The target was the nucleoid-associated protein CMG00_01765 from a Marinimicrobia bacterium.

Target sequence: MFPKGGNMSKLLKQAQSMKNEMDKAKEELGNLEVETKSSSGMIIVVSNGHKEIKSIKIDKSLLEEDKDFIEDAIIVAINSSNKNVDLQVEKKMSSITGGIMPGIPGF

Starting nanobody, numbered sequentially along the chain: QVQLVESGGGLVQPGRSLRLSCAASGYNISNKIAAWYRQAPGKQRELVASINSNGNTLYADSVKGRFTISRDNGKNTVYLQMNSLKPEDTAVYYCNVGRPTYWGQGTQVTVSS

A model of the two together, with the target as the first chain:
Amino acid sequence: MFPKGGNMSKLLKQAQSMKNEMDKAKEELGNLEVETKSSSGMIIVVSNGHKEIKSIKIDKSLLEEDKDFIEDAIIVAINSSNKNVDLQVEKKMSSITGGIMPGIPGF
Amino acid sequence: QVQLVESGGGLVQPGRSLRLSCAASGYNISNKIAAWYRQAPGKQRELVASINSNGNTLYADSVKGRFTISRDNGKNTVYLQMNSLKPEDTAVYYCNVGRPTYWGQGTQVTVSS
Repeated sequence: MFPKGGNMSKLLKQAQSMKNEMDKAKEELGNLEVETKSSSGMIIVVSNGHKEIKSIKIDKSLLEEDKDFIEDAIIVAINSSNKNVDLQVEKKMSSITGGIMPGIPGF
Repeated sequence: QVQLVESGGGLVQPGRSLRLSCAASGYNISNKIAAWYRQAPGKQRELVASINSNGNTLYADSVKGRFTISRDNGKNTVYLQMNSLKPEDTAVYYCNVGRPTYWGQGTQVTVSS
């Protein structure tokens, strides 16, 4: 007898499909590239969706500054990159979930 | 004895301005880097702005274009001019000078209607 199980089966299939999309999107975060230009353009950070930093490029003019200033510039750049990654990941996941988990950046 | 005294915080409406001051005593800031940090409730302290001894400045992206760090070495004082304040700027603001670092006690900035 299928009428009772038919509606329940459809709901379970929809729930499983959404879970599969979420799992696939999480795996694809490693391929998401987020470029952030920070510290007045003196530092460019490229990160993926898992906040793994792929590259940091530093303008030569910054290297003429004292060590403490360079270190502060790097802090600004990395923090900016992390915020950008969180925003991009949130946008990607929110489009899949329809906002089911609002305000939780990244996962 | 080294003291850093922050002042100029308060409660303001969004879109308004505040100017924070950090007066140092017992320590000459002229050849030292200075910075402002902030800490919102439940969050980690974050760098907001930095100024080196030559007057070169850095800003967190969230405040760039709205905040200006400056220094007056003759007064042994560091400033943070905060324009176009937003609720997201609500935090305790800390002055930070030198390496190894001296810290002030903080001044509260609250941006709320």

All structures were modelled, so every effect on binding reported here is a prediction rather than a measurement.

The first variant, Ile33Thr + Leu58Val, improved predicted binding over the starting nanobody and became the reference, the design on which further mutations were built. In CDR1, Thr33 preserved the packing of isoleucine against the target's Asp68 and Phe69, while its hydroxyl allowed a new hydrogen bond to Asp66. In CDR2, the shorter Val58 still lay against the target's Phe69, Asp72 and Ala73 and also met Val76. Framework Asp61 gained packing on the target's Ser80. Either mutation could have supplied the benefit.

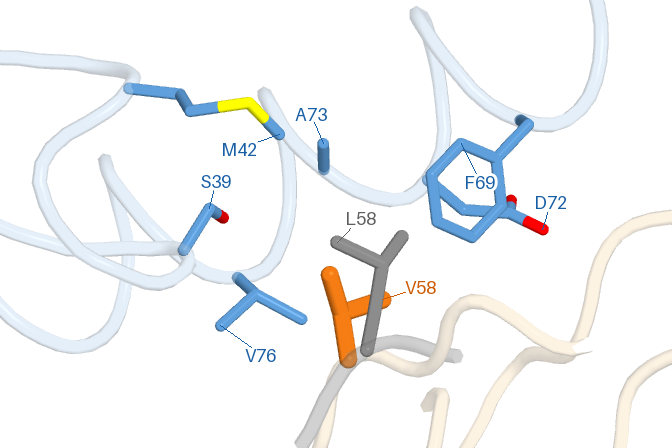
Leu58Val near target Phe69, Asp72, Ala73 and Val76, with the old side chain in gray, the new one in orange and target residues in blue. In every panel, a dashed line is a polar contact in that particular model; the text follows the consensus of the predictions, so the two can differ.

Ser50Glu + Asn54Asp, both in CDR2, greatly reduced predicted binding. No reliable complex was obtained, so the new contacts could not be read. Ser50 had donated a hydrogen bond to the target's Asp72, and Asn54 had grazed Glu65. Each mutation thus put a negative charge beside an acidic target residue, making repulsion a plausible cause.

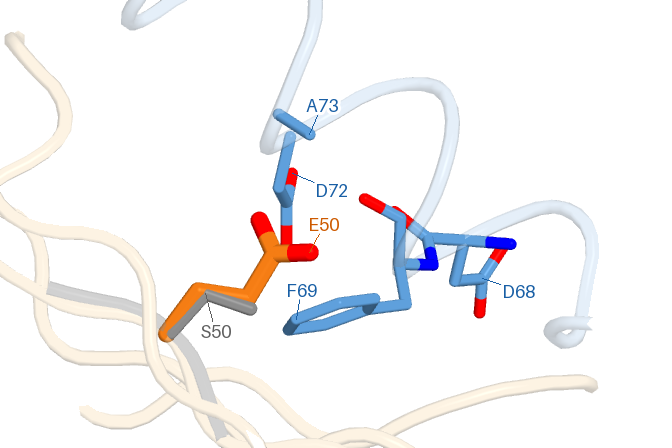
Ser50Glu, overlaid on the reference pose, near target Phe69 and Asp72.

With Asn52Leu + Val58Leu in CDR2, predicted binding was essentially unchanged, and the reference was kept. Leu52 gave up asparagine's hydrogen bond to the target's Glu65 and packed on Met42 and Phe69, while Leu58 left Phe69 and Asp72 and reached Ser39. The pose shifted. Binder Thr33 exchanged its hydrogen bond to the target's Asp66 for one to Glu65, binder Tyr37 bonded to Asp72, and some packing on Asp68 and Ile75 disappeared. Gains and losses appeared to cancel.

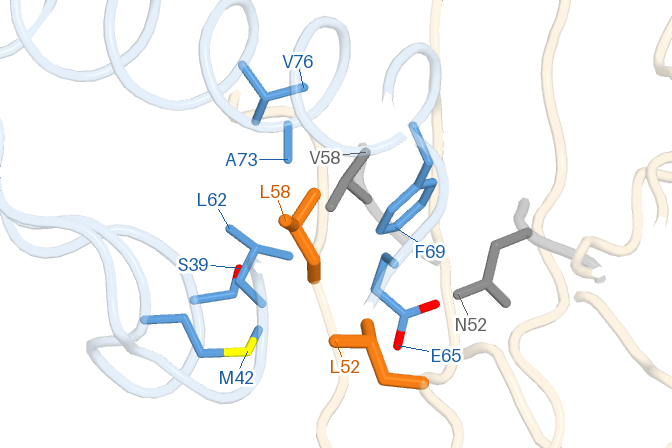
Val58Leu + Asn52Leu near target Ser39, Met42, Glu65, Phe69 and Val76.

The modelled interaction became weaker with Ser50Thr + Gly98Thr. Thr50 retained the hydrogen bond to the target's Asp72 and added packing on Phe69, and Thr98 in CDR3 bonded to Asp68, which glycine had hardly reached. However, binder Thr33 lost its contact with Phe69, and binder Val58 its contact with Asp72. The added bulk may have displaced these neighbours, offsetting the local gains.

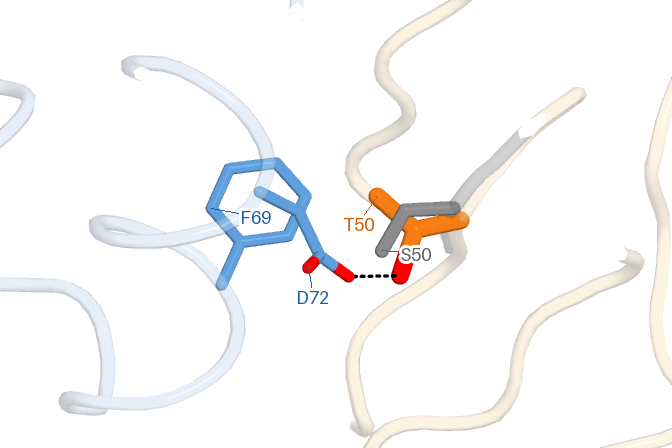
Ser50Thr beside target Phe69 and Asp72.

Thr33Ile + Ser50Tyr + Ile51Arg + Tyr59Leu caused a large fall in predicted binding and left the pose uncertain. Isoleucine could not reproduce the hydrogen bond from Thr33 to the target's Asp66, and tyrosine introduced a ring where a small serine had fitted against Asp72. The other two CDR2 residues, Ile51 and Tyr59, had only brushed the target's Phe69 and Val76, respectively, so their replacement may have mattered more to the nanobody's own fold.

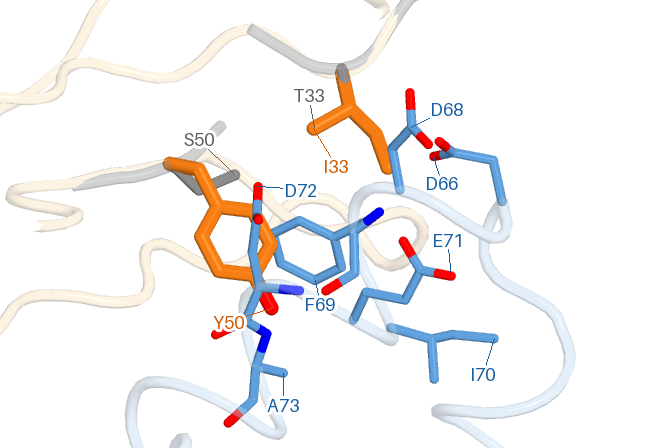
Thr33Ile + Ser50Tyr, superimposed on the reference pose, near target Asp66, Asp68, Phe69 and Asp72.

Predicted binding was also much reduced by Ser50Asn + Asn52Phe + Asn56Gln + Arg99Glu, for which no dependable structure emerged. The three CDR2 mutations altered residues that had hydrogen-bonded to the target, Ser50 to Asp72 and both asparagines to Glu65. In CDR3, Arg99 had formed a salt bridge with the target's Asp68, which glutamate would be expected to repel. The individual contributions could not be separated.

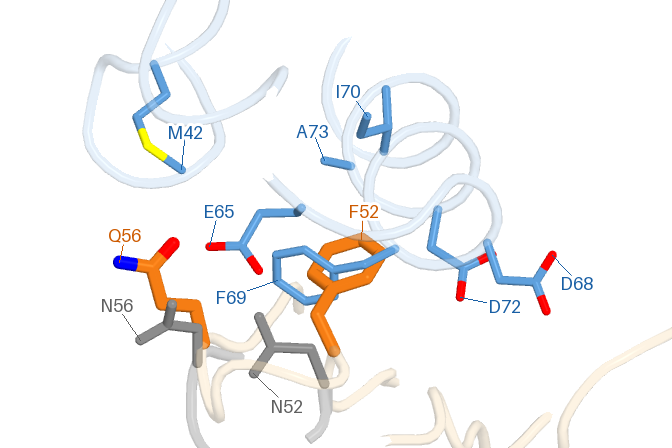
Asn52Phe + Asn56Gln, placed on the reference pose, near target Met42, Glu65 and Phe69.

Ala35Leu + Ser50Asn made the modelled interaction far weaker, again without a credible pose. Both original side chains were small and lay near the target's Asp72, Ala35 in CDR1 just touching it and Ser50 bonding to it. Asparagine can also donate hydrogen bonds, so crowding seemed a likelier explanation than a loss of polarity.

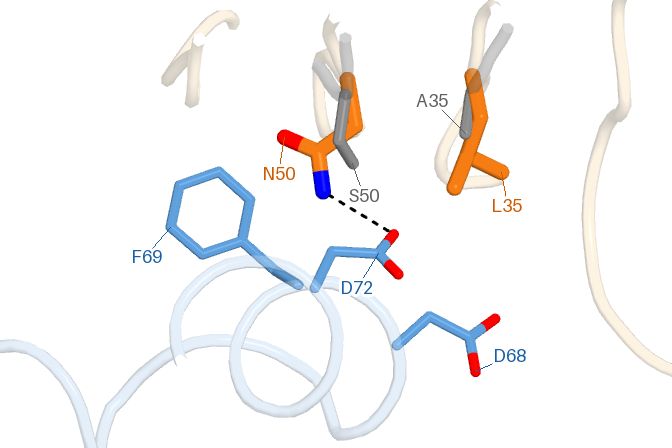
Ser50Asn + Ala35Leu near target Asp68, Phe69 and Asp72.

Thr57Ser + Gly98Ser left predicted binding about where it was and was not carried forward. Before and after mutation, position 57 in CDR2 made only glancing contact with the target's Phe69, as did position 98 with Asp68. Small changes at these peripheral sites were apparently tolerated without adding anything.

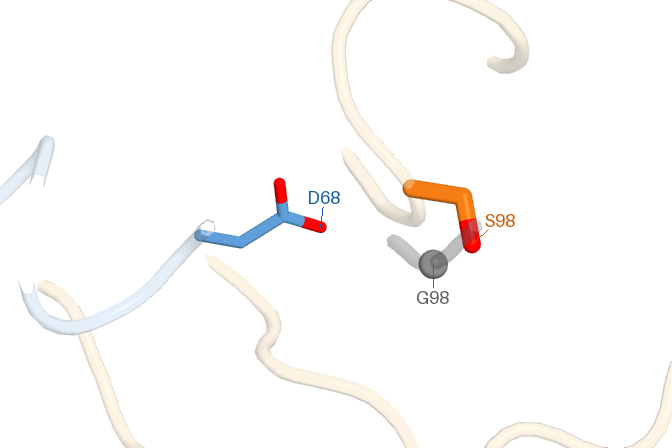
Gly98Ser next to target Asp68.

For Ile51Trp + Val58Ala + Tyr59Leu + Gly98Thr, predicted binding dropped sharply and the nanobody could not be placed with confidence. Val58 had covered the target's Phe69, Asp72, Ala73 and Val76, and alanine would fill less of that surface. The other three positions had made little contact, although a bulky tryptophan at 51 could have distorted CDR2. No single cause was established.

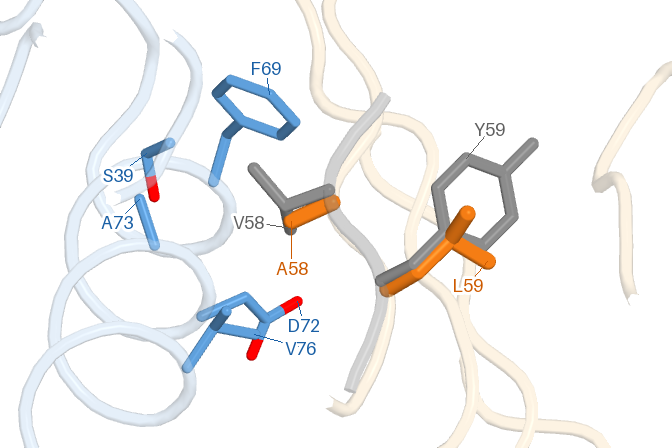
Val58Ala + Tyr59Leu, laid onto the reference pose, near target Phe69, Asp72, Ala73 and Val76.

Asn56Leu + Arg99Lys strengthened the modelled interaction, and this variant became the reference. Leu56 surrendered a hydrogen bond to the target's Glu65 but packed against Met42, Glu65 and Phe69, and binder Ser50 gained contact with Phe69. Lys99 stayed against the target's Asp68, without arginine's salt bridge in this model. Better nonpolar coverage around Phe69 offered one explanation, though the lysine might equally have contributed.

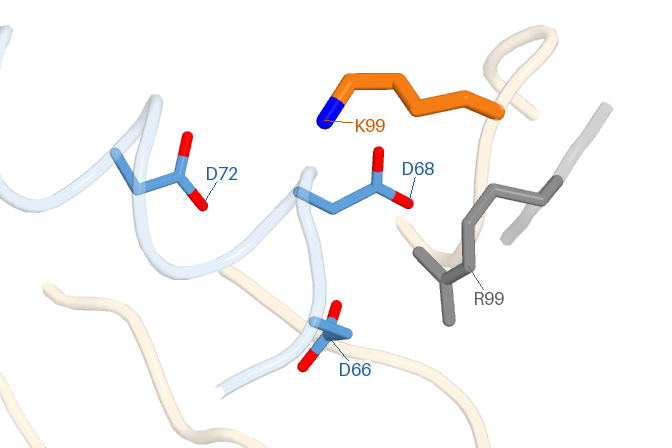
Arg99Lys near target Asp66, Asp68 and Asp72.

Restoring two starting residues, Thr33Ile + Lys99Arg, reduced predicted binding. Ile33 still packed on the target's Asp68 and Phe69 but lost the hydrogen bond to Asp66, and binder Ser50 no longer touched Phe69. Arg99 formed a salt bridge with the target's Asp72, which evidently did not compensate. The result supported retaining threonine and lysine together without showing which mattered more.

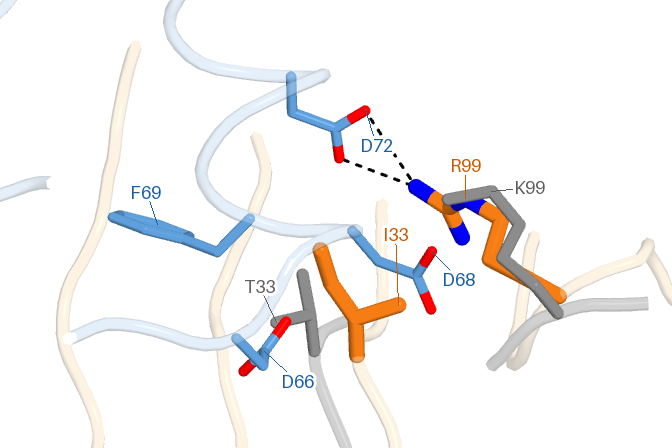
Thr33Ile + Lys99Arg near target Asp66, Asp68, Phe69 and Asp72.

A much weaker modelled interaction followed from Thr33Ser + Asn52Lys + Leu56Phe + Val58Ile, and no trustworthy pose was found. All four original residues had packed on the target's Phe69, with Thr33 also bonding to Asp66 and Asn52 to Glu65. Lysine suited the acidic surroundings in charge, but reshaping so much of the surface around one aromatic ring may have spoiled the fit.

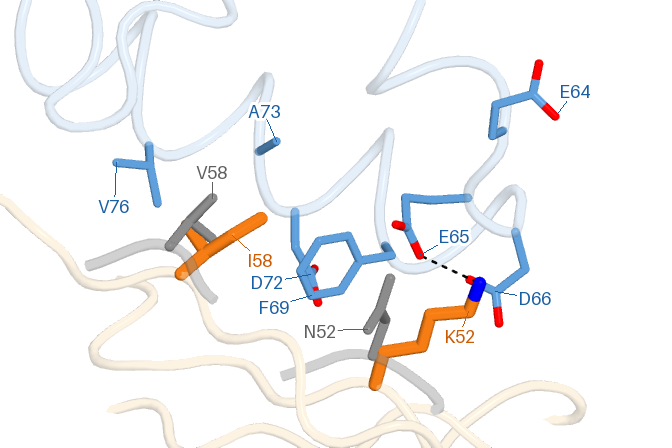
Val58Ile + Asn52Lys near target Glu65, Phe69, Ala73 and Val76.

Thr33His + Val58Tyr likewise lowered predicted binding severely, leaving no reliable complex to inspect. Rings replaced two compact, branched side chains: Thr33 had sat against the target's Asp66, Asp68 and Phe69, and Val58 against Ser39, Phe69, Ala73 and Val76. At least one of these sites probably could not accommodate the larger shape.

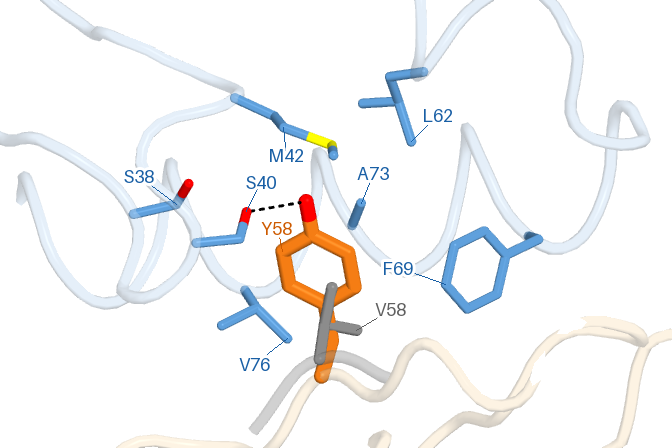
Val58Tyr near target Met42, Phe69, Ala73 and Val76.

Predicted binding improved with Asn31Lys + Asn54Arg + Pro100Thr + Thr101Ser, and all four mutations passed into the new reference. Where Asn54 had scarcely reached the target's Glu65, the longer, positively charged Arg54 packed against it and formed a salt bridge. Position 31 in CDR1 and positions 100 and 101 in CDR3 made no persistent target contact before or after, and binder Ser50 lost its packing on Phe69. The salt bridge was the most visible explanation, but indirect effects of the other mutations could not be excluded.

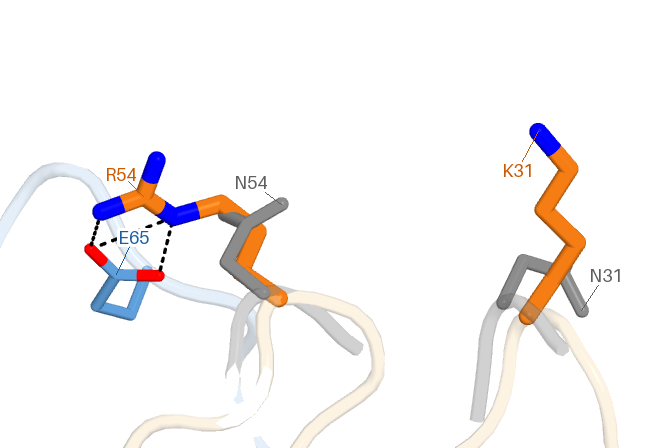
Asn54Arg + Asn31Lys, shown with target Glu65.

Ala34Pro + Arg54Lys + Leu56Met + Val58Ile weakened the modelled interaction. The contacts did not explain why: Lys54 kept the salt bridge to the target's Glu65, and Met56 and Ile58 packed on the same residues as their predecessors. Position 34 in CDR1 remained without steady target contact, although proline could have strained the backbone next to binder Thr33.

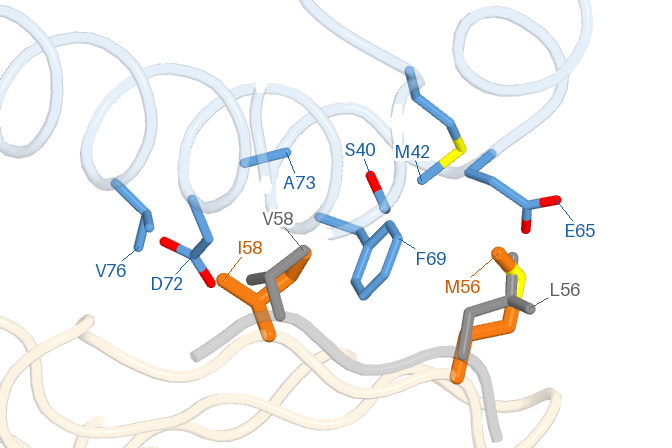
Val58Ile + Leu56Met near target Glu65, Phe69, Ala73 and Val76.

Under Ser50Thr + Leu56Tyr + Gly98Leu + Lys99Asn, predicted binding was greatly reduced and the pose was unresolved. In the current reference, Lys99 packed on the target's Asp68 and formed salt bridges with Glu71 and Asp72, which neutral asparagine could not replace. The other mutations added bulk near the target's Asp72, Phe69 and Asp68. Lost charge pairing and crowding were both possible causes.

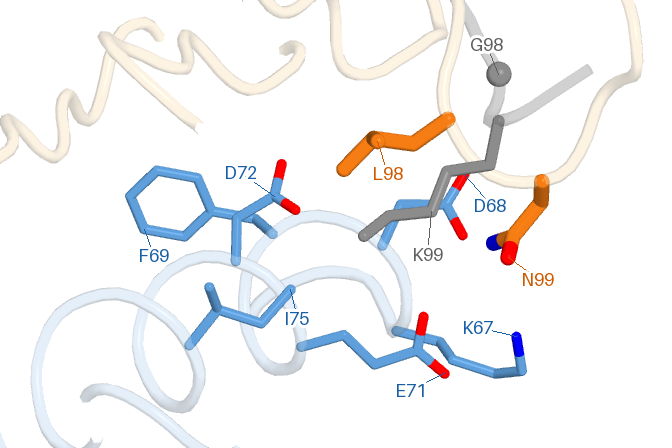
Lys99Asn + Gly98Leu, overlaid on the reference pose, near target Asp68, Glu71 and Asp72.

Asn52Met + Lys99Arg made the modelled interaction much weaker. Arg99 kept the salt bridges to the target's Glu71 and Asp72 and added both a salt bridge and a backbone hydrogen bond to Asp68. Met52 remained on the target's Phe69 but only packed against Glu65, losing the hydrogen bond, while binder Arg54 and Leu56 both lost their packing on Glu65. This wider loosening of CDR2 may have outweighed the gains in CDR3, since losing the position 52 hydrogen bond had been tolerated in the earlier leucine variant.

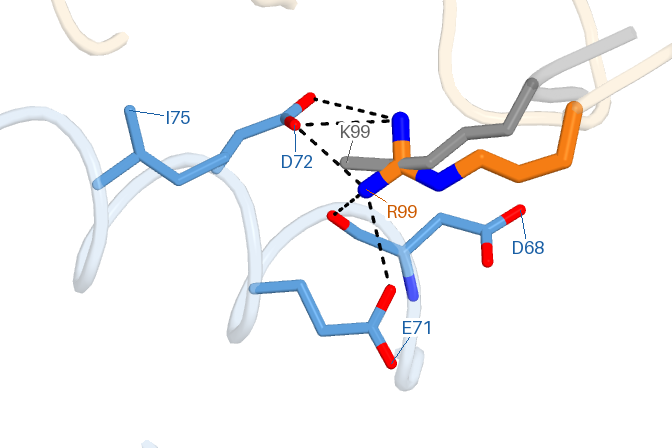
Lys99Arg near target Asp68, Glu71, Asp72 and Ile75.

The best design overall therefore combined Asn31Lys + Ile33Thr + Asn54Arg + Asn56Leu + Leu58Val + Arg99Lys + Pro100Thr + Thr101Ser. Its interface was modelled with confidence, and its predicted binding was greatly improved over that of the starting nanobody.

Final sequence: QVQLVESGGGLVQPGRSLRLSCAASGYNISKKTAAWYRQAPGKQRELVASINSRGLTVYADSVKGRFTISRDNGKNTVYLQMNSLKPEDTAVYYCNVGKTSYWGQGTQVTVSS

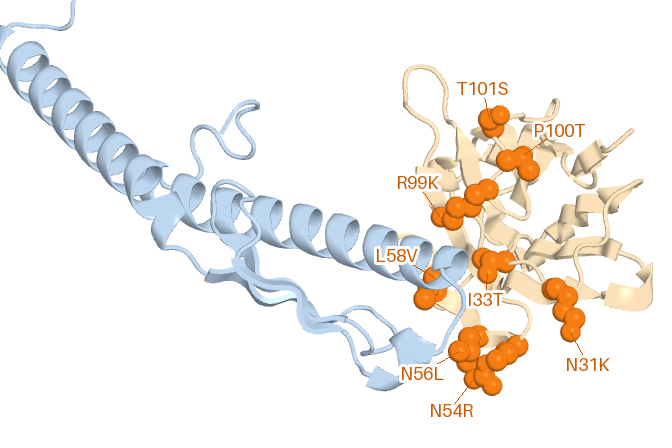
The final complex, with the target in pale blue, the binder in pale orange and side chains differing from the start as orange spheres.

Taken together, the predictions favored a binder that packed closely around the target's helical Phe69 and met the surrounding acidic residues with hydrogen-bond donors and positive charges. Moderately sized aliphatic side chains suited the packing, with binder Leu56 on Glu65 and Phe69 and binder Val58 across Phe69, Asp72, Ala73 and Val76. Compact polar side chains suited binder positions 33, 50 and 52, where threonine, serine and asparagine bonded to the target's Asp66, Asp72 and Glu65, respectively. Binder Arg54 paired with the target's Glu65, and binder Lys99 with Glu71 and Asp72. The framework completed the interface, placing Leu47 on the target's Asp72 and Ile75, Asp61 on Ser80, and Lys64 on the backbone of Ser39.

The predictions disfavored variants that put acidic residues at binder positions 50, 54 or 99, introduced rings at 33, 52, 56 or 58, or replaced Ser50 with any of the larger residues tried. Because mutations were always combined, these preferences remained inferences. Additional polar contacts did not ensure a stronger modelled interaction, and the favored designs added them while largely preserving the fit around the target's Glu65, Phe69 and Asp72.